# Mutating a nanobody against a putative pre-16S rRNA nuclease

The target is a putative pre-16S rRNA nuclease from the Parcubacteria group, possibly one domain of the full protein.

Target sequence: MRYLGIDYGAKRIGVALSDQGGRIAFPKKVISNKGRKTLHSVAMFCDKEKVNAIVLGQSLDYKGKANPIQVAIANWKSKIENLTGLPVHYQSEILTSALAKRSTAKANIDSSAAALILQAYLDKL

Starting nanobody, numbered sequentially along the chain: QVQLVESGGGLVQAEGSLRLSCLVSGDTLSSNYVGWYRQAPGKQREFVARISPDGNADYADSVRGRFTISKDNSKKTLYLQMGSLQPEDTAVYYCRLGRYPAYWGQGTQVTVSS

Structure prediction before any mutation:
């Protein structure tokens, strides 16, 4: 099972990819968010890399309330699910923050937010 | 050109069962994501079930435990076994092949009477 990790931002989208076993996340790239063009570019990347599932960062405050970008994240999730037919899972920011500190200390992983989001999800499988 | 042909739809009473089939032309079923989607009147097409190339199945929450997806690569056929059918399962059911671009069948009608 190969996973794609996404750190969605209004201006840029961070992209990470797992190994084929779905155990270790690697940062891959940061791309400009050009709306529909970027959505289709991510979809083509999923096909090229034979991605089986997408992990999408969920932007919540420390009380678990959605922040303003969460509406855009939810819309993007729906669009990429429809376009690729792949399952998309959220990884919450609260859990990701705790796992990011641990992963940085242990895995010597580059500081890419998408890779940290993806690794946090993979660690709880 | 890849073609997908759904069959097995029809009218069934609530709590009944149906088995849908999707015949996939060409040699593409075994190496691709394949799945079932449905569209009720006035609603958007929604995910029902899918199988990854390595055989892992995934289901929408609304059908988990009632529907079973399977495939037979030698027959080039994707199946959806639907049990415990309810009126809200009434829709046109489509099979889908591939990640991007996707290929779609023309659909088969399933109608569940109360």
């Amino acid at each position: 099972m190969r996973y794609l990790g996404i750190d969605y931002g209004a201006k840029r989208i961070g992209v990470a990819l797992s190994d084929q076993g779905g155990r270790i996340a690697f940062p891959k790239k940061v791309i400009s968010n050009k709306g529909r063009k970027t959505l289709h570019s991510v979809a083509m990347f999923c096909d090229k890399e034979k991605v089986n599932a997408i992990v999408l960062g969920q932007s919540l405050d420390y009380k678990g309330k959605a922040n303003p970008i969460q509406v855009a994240i939810a819309n993007w999730k729906s669009k990429i699910e429809n376009l690729t037919g792949l399952p998309v899972h959220y990884q919450s920011e609260i859990l990701t923050s705790a796992l990011a500190k641990r992963s940085t200390a242990k895995a010597n992983i580059d500081s890419s937010a998408a890779a940290l989001i993806l690794q946090a999800y993979l660690d709880k499988l | 050109q890849v073609q997908l042909v759904e069959s097995g739809g029809g009218l069934v009473q609530a709590e009944g069962s149906l088995r849908l089939s999707c015949l996939v032309s060409g040699d593409t079923l075994s190496s691709n994501y394949v799945g079932w989607y449905r569209q009720a009147p006035g609603k958007q097409r929604e995910f029902v079930a899918r199988i990854s190339p390595d055989g892992n199945a995934d289901y929408a929450d609304s059908v988990r435990g009632r529907f079973t997806i399977s495939k037979d690569n030698s027959k080039k056929t994707l199946y959806l076994q639907m049990g415990s059918l309810q009126p809200e399962d009434t829709a046109v059911y489509y099979c889908r092949l591939g990640r991007y671009p996707a290929y779609w069948g023309q659909g088969t009608q399933v109608t569940v009477s109360s």

All structures and binding effects here are model predictions, and experiments could tell a different story.

1. The D54T+G98D mutant comes out far behind the starting design in the prediction. Asp54 in the nanobody's CDR2 only grazes the target's Met1, and Gly98 in CDR3 only grazes Thr84. The mutant has no reliable bound pose. Putting a charged carboxylate where glycine had no side chain could be costly so close to the target, though the two mutations cannot be judged separately.

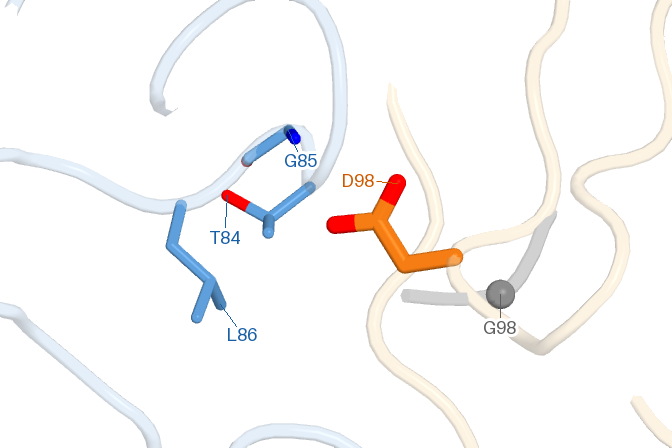
G98D laid onto the earlier pose near the target's Thr84, Gly85 and Leu86, with the old side chain gray, the new one orange and target residues blue. Only one of the repeated predictions is pictured each time, with dashes for its possible hydrogen bonds; a bond that most other predictions lack is treated as absent in the text.

2. Y33M+S52F+D58S is expected to be a much weaker binder than the starting design. Tyr33 in CDR1 hydrogen-bonds to the backbone of the target's Asn52 and rests against Asn52 and Leu86. In CDR2, Ser52 has no lasting contact and Asp58 just brushes the target's Pro87. Methionine lacks the tyrosine hydroxyl and phenylalanine adds considerable bulk, but with no dependable pose the cause stays open.

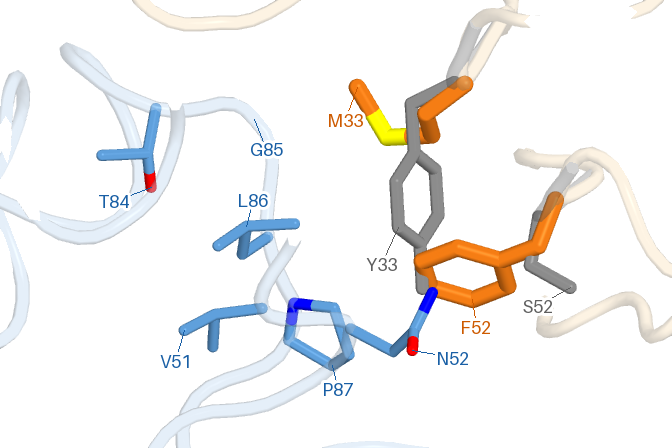
Y33M and S52F laid onto the earlier pose, with the target's Asn52, Leu86 and Pro87.

3. On its own, Y33E falls far behind in the prediction. The tyrosine's contacts with the target's Asn52 and Leu86 give way to no clear binding mode at all. A plausible reason is that glutamate brings a negative charge to a patch of backbone and hydrophobic side chains, which offers little to compensate it. The starting design remains the current lead.

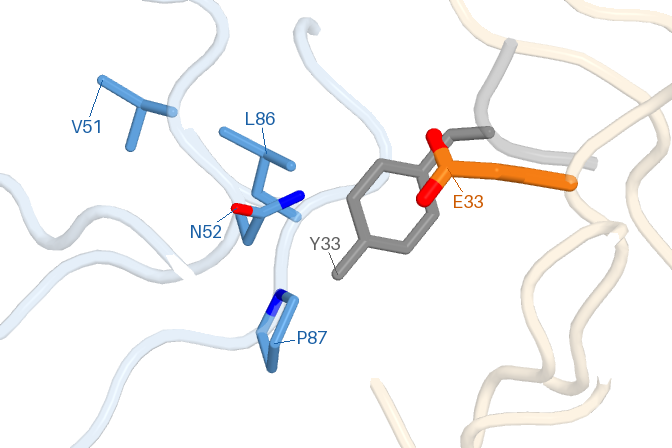
Y33E beside the target's Val51, Asn52, Leu86 and Pro87.

4. With G98A, the nanobody is expected to be a much stronger binder. Where glycine hardly reached the target's Thr84, the alanine methyl sits against Gly85. Nearby in CDR3, Arg99 trades simple packing on the target's Asp47 for a salt bridge, and Tyr100 gains both packing and a backbone hydrogen bond with Asp47. The hydrogen bonds from Tyr33 to the target's Asn52 and from Arg96 to Thr84 are lost. Alanine probably fills a small gap and, being less flexible than glycine, steadies the loop. This mutant becomes the current lead.

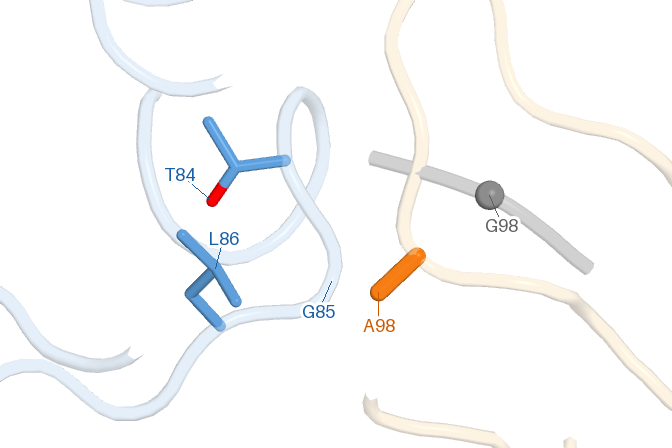
G98A next to the target's Thr84, Gly85 and Leu86.

5. The prediction puts R50K+D54E+R96Y far behind the current lead. In the lead, Arg50 of CDR2 lies against the target's Pro87, Asp54 skims Met1, and Arg96 of CDR3 hydrogen-bonds to the backbone of Asn82 and Leu83. The mutant finds no convincing pose. Tyrosine cannot reproduce arginine's fan of hydrogen-bond donors, which makes position 96 a suspect, though either of the other mutations could contribute.

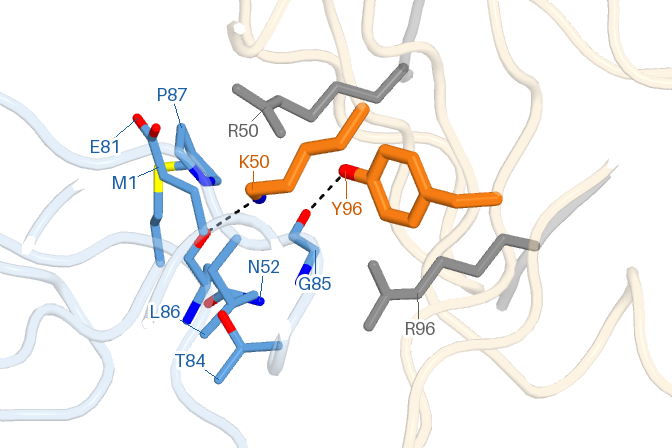
R50K and R96Y, with target residues including Thr84, Gly85, Leu86 and Pro87.

6. N32Y+Y33S+R99K comes out ahead in the prediction. Position 32 makes no consistent contact as either asparagine or tyrosine. Ser33 gives up the ring's packing on the target's Asn52, Leu86 and Pro87 but hydrogen-bonds to the Asn52 backbone, and Lys99 keeps the salt bridge to Asp47. Elsewhere, the nanobody's Ser31 gains a backbone hydrogen bond to Asn52, its Arg50 meets Leu86 and its Ser52 meets Met1, while Tyr100 stops packing on Asp47. A smaller residue at 33 may let its neighbors move closer, but no single mutation can take the credit. All three carry forward in the current lead.

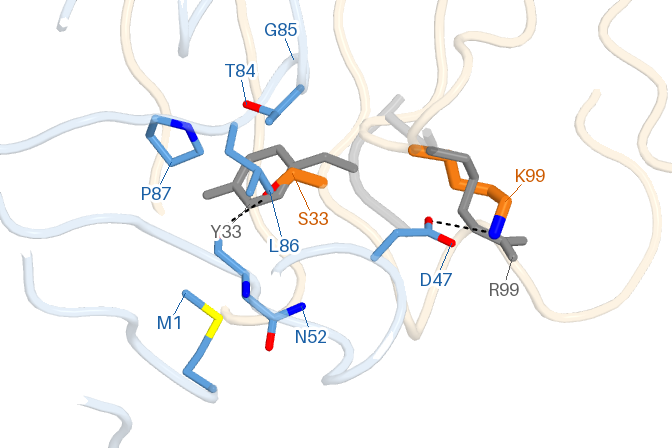
Y33S and R99K, with target residues including Asp47, Asn52, Leu86 and Pro87.

7. A much weaker binder is expected from S31L+R96K+K99A. The mutations touch Ser31, whose backbone bonds to the target's Asn52, Arg96, which holds the backbone of Asn82 and Leu83, and Lys99, which pairs with Asp47. No trustworthy pose remains. Alanine cannot form a salt bridge, and lysine keeps arginine's charge without its hydrogen-bonding geometry, so CDR3 may be losing its hold in two places.

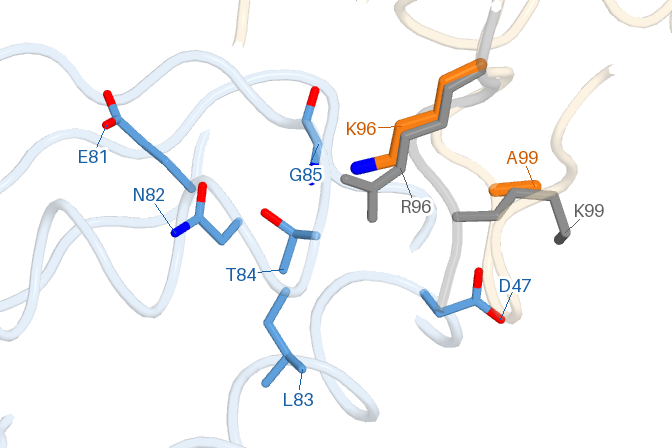
R96K and K99A laid onto the earlier pose, with the target's Asp47, Asn82 and Leu83.

8. A98M+K99R moves ahead of the current lead in the prediction. Ala98 had been touching the target's Gly85 and Leu86, whereas Met98 rests on Gly85 alone. The restored Arg99 keeps the salt bridge to Asp47. Tyr32 now leans on the target's Lys50, Arg50 hydrogen-bonds to the Gly85 backbone, and Tyr100 packs against Asp47 again. In exchange, Ser31 and Ser33 lose their bonds to the target's Asn52, and Arg50 leaves Leu86. Flexible methionine may cover the exposed surface at Gly85 well, and arginine may grip a carboxylate better than lysine, but their shares are unknown. The current lead now carries both mutations.

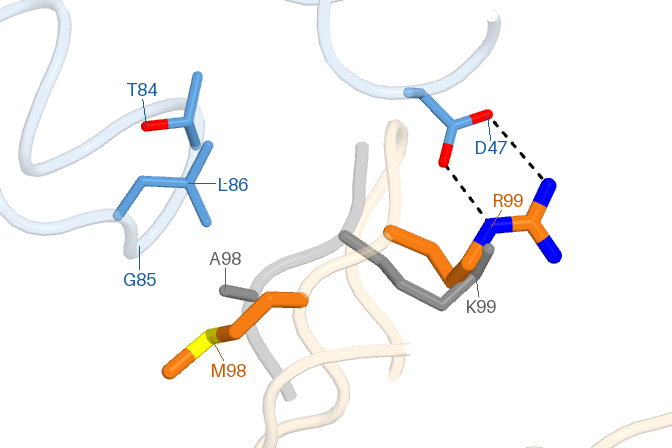
A98M and K99R near the target's Asp47, Thr84, Gly85 and Leu86.

9. For D58Q+R99Q, the prediction is a mutant that trails far behind. Asp58 has only a glancing contact with the target's Pro87, while Arg99 supplies the salt bridge to Asp47. Glutamine can donate hydrogen bonds but has no positive charge, making position 99 the likelier cause. The mutant's pose is too uncertain to confirm that.

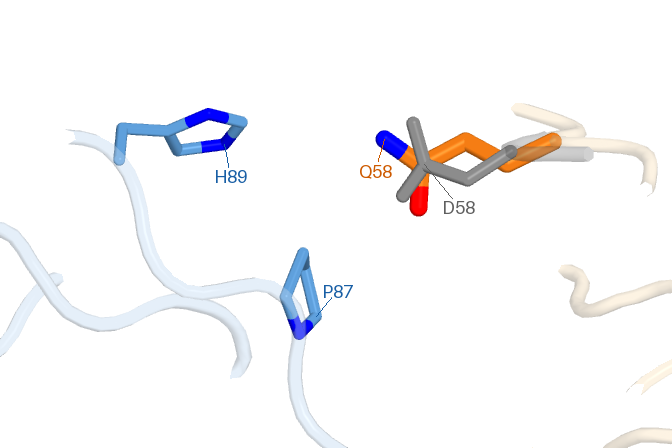
D58Q near the target's Pro87 and His89.

10. R50K+S52L is expected to bind much more weakly than the current lead. The nanobody's Lys50 retains the hydrogen bond to the target's Gly85 backbone but loses arginine's packing on Pro87. Leu52 reaches both Met1 and Pro87, where serine only brushed Met1, and Tyr32 comes away from the target's Lys50. The added hydrophobic contact does not translate into a better design, and these modest shifts do not fully explain so large a drop.

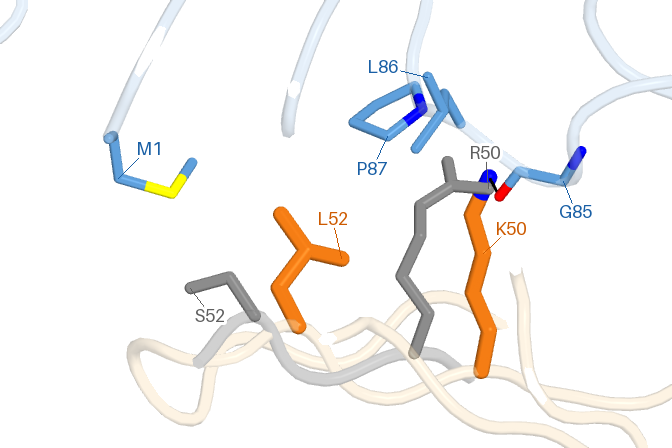
R50K and S52L beside the target's Met1, Gly85, Leu86 and Pro87.

11. P53G+R96N+M98H lands far behind in the prediction. Pro53 hardly meets the target's Asn52, but replacing it with glycine could loosen CDR2. Asparagine is probably too short to reach the Asn82 and Leu83 backbone as Arg96 does, and histidine puts a polar ring where Met98 lay on Gly85. The mutant has no well-defined pose to help distinguish these possibilities.

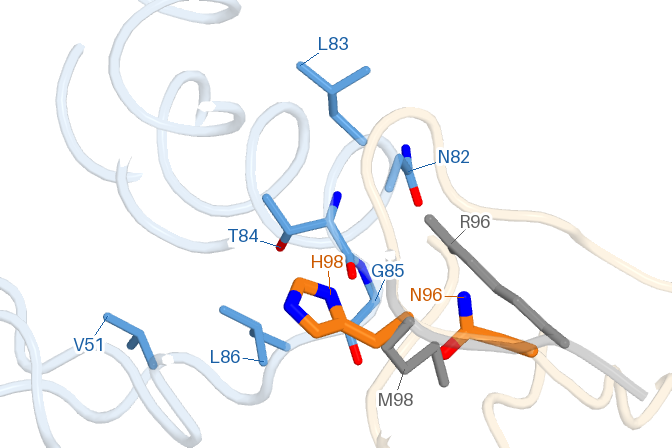
M98H and R96N, with target residues including Asn82, Leu83, Thr84 and Gly85.

12. The S33Q+R96Y+Y100W mutant is expected to be a far weaker binder. Ser33 is only lightly in touch with the target's Asn52 and Leu86, but Arg96 provides its backbone hydrogen bonds, and Tyr100 is deeply involved. That tyrosine hydrogen-bonds to the target's His40, nestles among His40, Ala43, Met44, Asp47 and Leu83, and bonds to Asp47 through its own backbone. Tryptophan is larger and lacks the hydroxyl, so it may fit poorly. No credible pose emerges, and the loss of Arg96 could explain that as well.

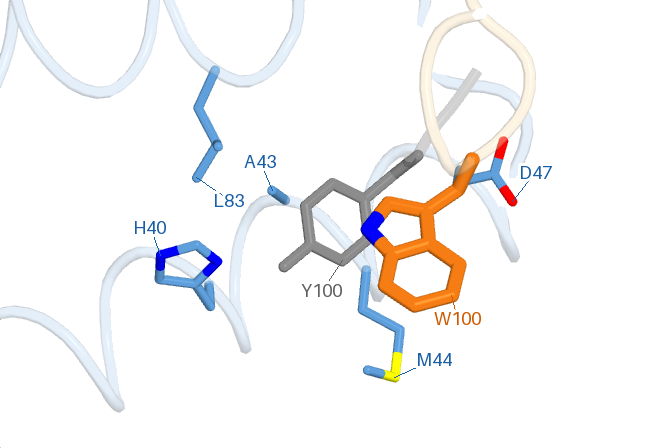
Y100W laid onto the earlier pose among the target's His40, Ala43, Met44, Asp47 and Leu83.

13. In the prediction, R50N+N56R+R96G ends up far behind the current lead. Asn50 still touches the target's Pro87 but loses the bond to Gly85, Arg56 rests on Met1 as Asn56 did, and Gly96 makes no lasting contact. The nanobody shifts, bringing its framework Tyr37 against the target's Glu81 and Gly85, with a hydrogen bond to the Gly85 backbone. Meanwhile Arg99 loses its salt bridge, Tyr100 stops packing on His40, and Tyr32 leaves the target's Lys50. This suggests that one or both of the replaced arginines help position the whole nanobody.

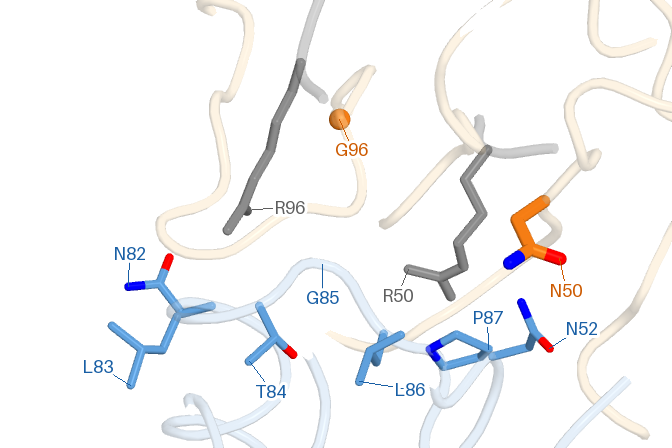
R50N and R96G, with target residues including Asn82, Leu83, Gly85 and Pro87.

14. S33V comes out about level with the current lead in the prediction. Valine sits against the target's Asn52 and Leu86, which serine only skimmed, and Ser31 regains its backbone hydrogen bond to Asn52. However, Tyr32 loses its contact with the target's Lys50. The gains and the loss may cancel, and position 33 appears to accept a small neutral residue, whether polar or hydrophobic. The lead keeps Ser33.

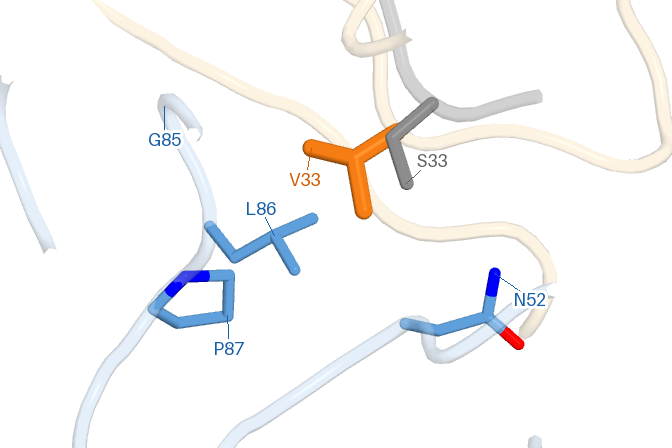
S33V beside the target's Asn52, Gly85, Leu86 and Pro87.

15. R50K by itself is expected to make a much weaker binder. Arg50 bonds to the target's Gly85 backbone and lies against Pro87, while the lysine mutant has no secure pose. Positive charge alone is therefore not enough here. Arginine's flat guanidinium group probably lets it hydrogen-bond and pack at once, which fits mutant 10, where lysine managed only the bond. This mutation could account for much of that earlier decline.

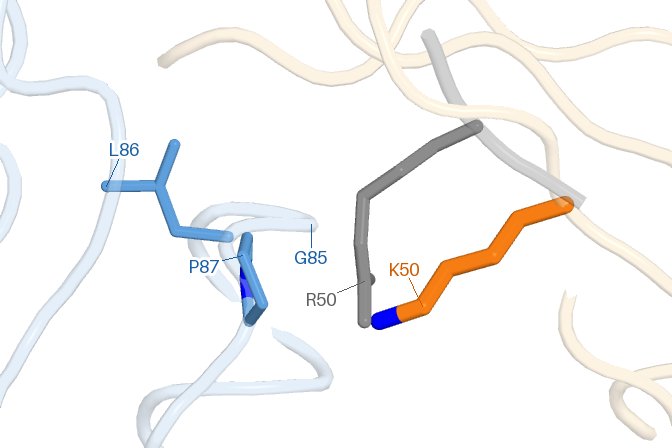
R50K next to the target's Gly85, Leu86 and Pro87.

16. The prediction leaves S33R+R99T well behind, by a large margin. Arg33 does more than serine did, hydrogen-bonding to the target's Asn52 backbone and packing against Pro87. Thr99, however, scarcely reaches Asp47, so the salt bridge disappears, and Tyr32 also loses the target's Lys50. The new CDR1 contacts apparently cannot make up for the missing charge pair, although Arg33 may carry a cost of its own.

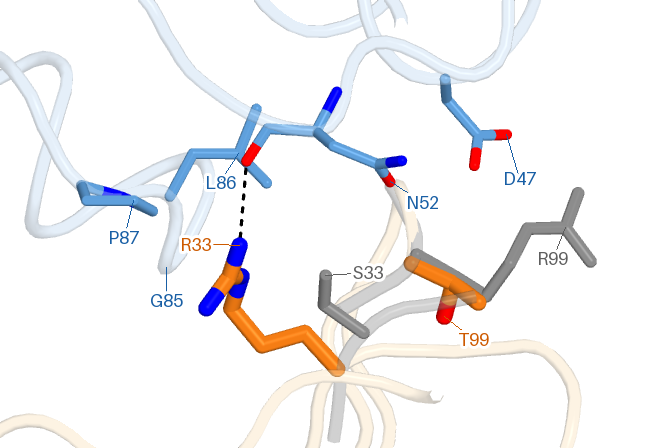
S33R and R99T, with target residues including Asp47, Asn52 and Pro87.

17. With R99N alone, a far weaker binder is expected. Short, neutral asparagine makes only a faint contact with the target's Asp47 in place of the salt bridge, and no other contacts are seen to change. This is the clearest evidence that position 99 needs a long, positively charged side chain. It agrees with lysine being tolerated, and with the poor showing of the mutants containing alanine, glutamine or threonine here.

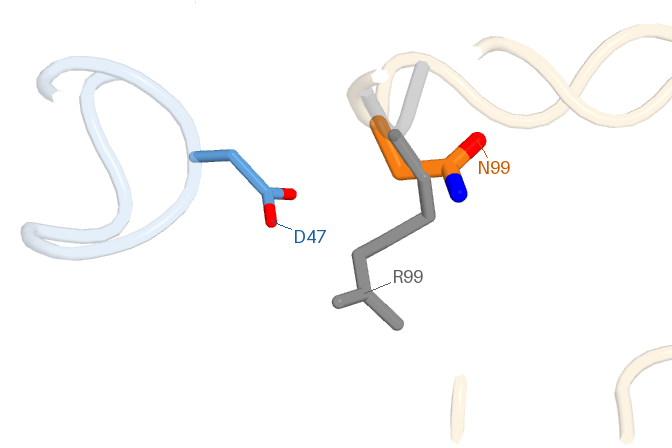
R99N beside the target's Asp47.

18. R96W drops far behind the current lead in the prediction. Arg96 bonds to the backbone of the target's Asn82 and Leu83, and with tryptophan there is no reliable pose. Those target residues lie near the end of a helix, where exposed carbonyl oxygens typically welcome a positive hydrogen-bond donor. A bulky neutral ring is likely a poor substitute, and this single mutation shows that replacing Arg96 can be enough to undo the modelled complex.

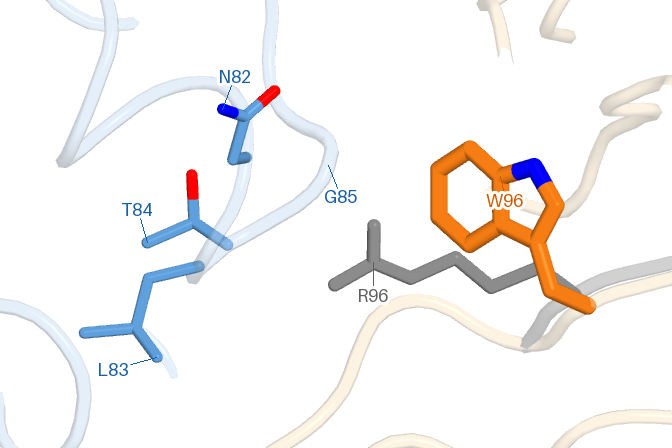
R96W laid onto the earlier pose near the target's Asn82, Leu83, Thr84 and Gly85.

19. Y32F+Y100R is expected to be a much weaker binder than the current lead. Phenylalanine keeps the ring that Tyr32 rests on the target's Lys50, dropping only the hydroxyl. Arginine is the more drastic change, placing a charge where Tyr100 sits among the target's Ala43, Met44 and Leu83 and bonds to His40. Position 100 is thus the likelier culprit, but the mutant has no clear pose and neither mutation is tested alone.

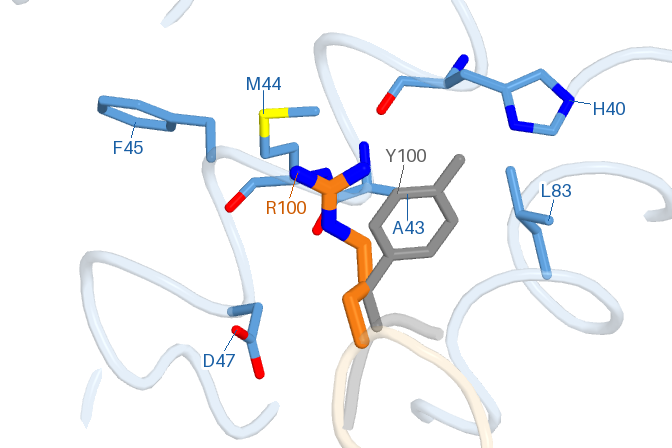
Y100R laid onto the earlier pose among the target's His40, Ala43, Met44, Phe45, Asp47 and Leu83.

The best design overall is mutant 8, which differs from the start by N32Y+Y33S+G98M, with position 99 back to its original arginine. It is expected to be a much stronger binder than the starting nanobody, and its interface is predicted with confidence.

Final sequence: QVQLVESGGGLVQAEGSLRLSCLVSGDTLSSYSVGWYRQAPGKQREFVARISPDGNADYADSVRGRFTISKDNSKKTLYLQMGSLQPEDTAVYYCRLMRYPAYWGQGTQVTVSS

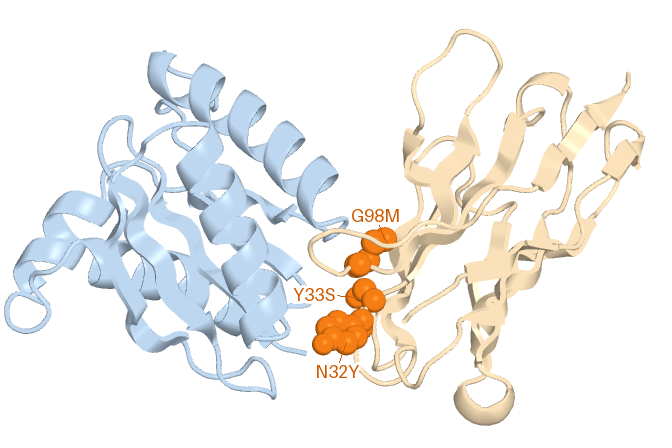
The whole final complex, with the target pale blue, the nanobody pale orange and the side chains that differ from the start as orange spheres.

For this target, the predictions favor a binder that grips the helical surface with CDR3 and the neighboring Gly85–Pro87 loop with CDR2. They favor arginine at nanobody position 96, to bond with the backbone of the target's Asn82 and Leu83, and arginine at 50, to bond with Gly85 while packing on Pro87. Position 99 needs arginine or lysine to pair with the target's Asp47. Tyr100 looks worth keeping for its fit among His40, Ala43, Met44, Asp47 and Leu83, although it is never mutated alone.

At position 98, the predictions favor a nonpolar side chain against the target's Gly85: alanine clearly improves on glycine, and methionine serves in the best design. Around the edge, Tyr32 rests on the target's Lys50, Asn56 rests on Met1, and position 33 accepts serine or valine. The changes to avoid are glutamate at 33, lysine at 50, a short neutral residue at 99, and tryptophan or probably any other replacement at 96. In these predictions, extra contacts at the rim never make up for losing one of the central arginine interactions.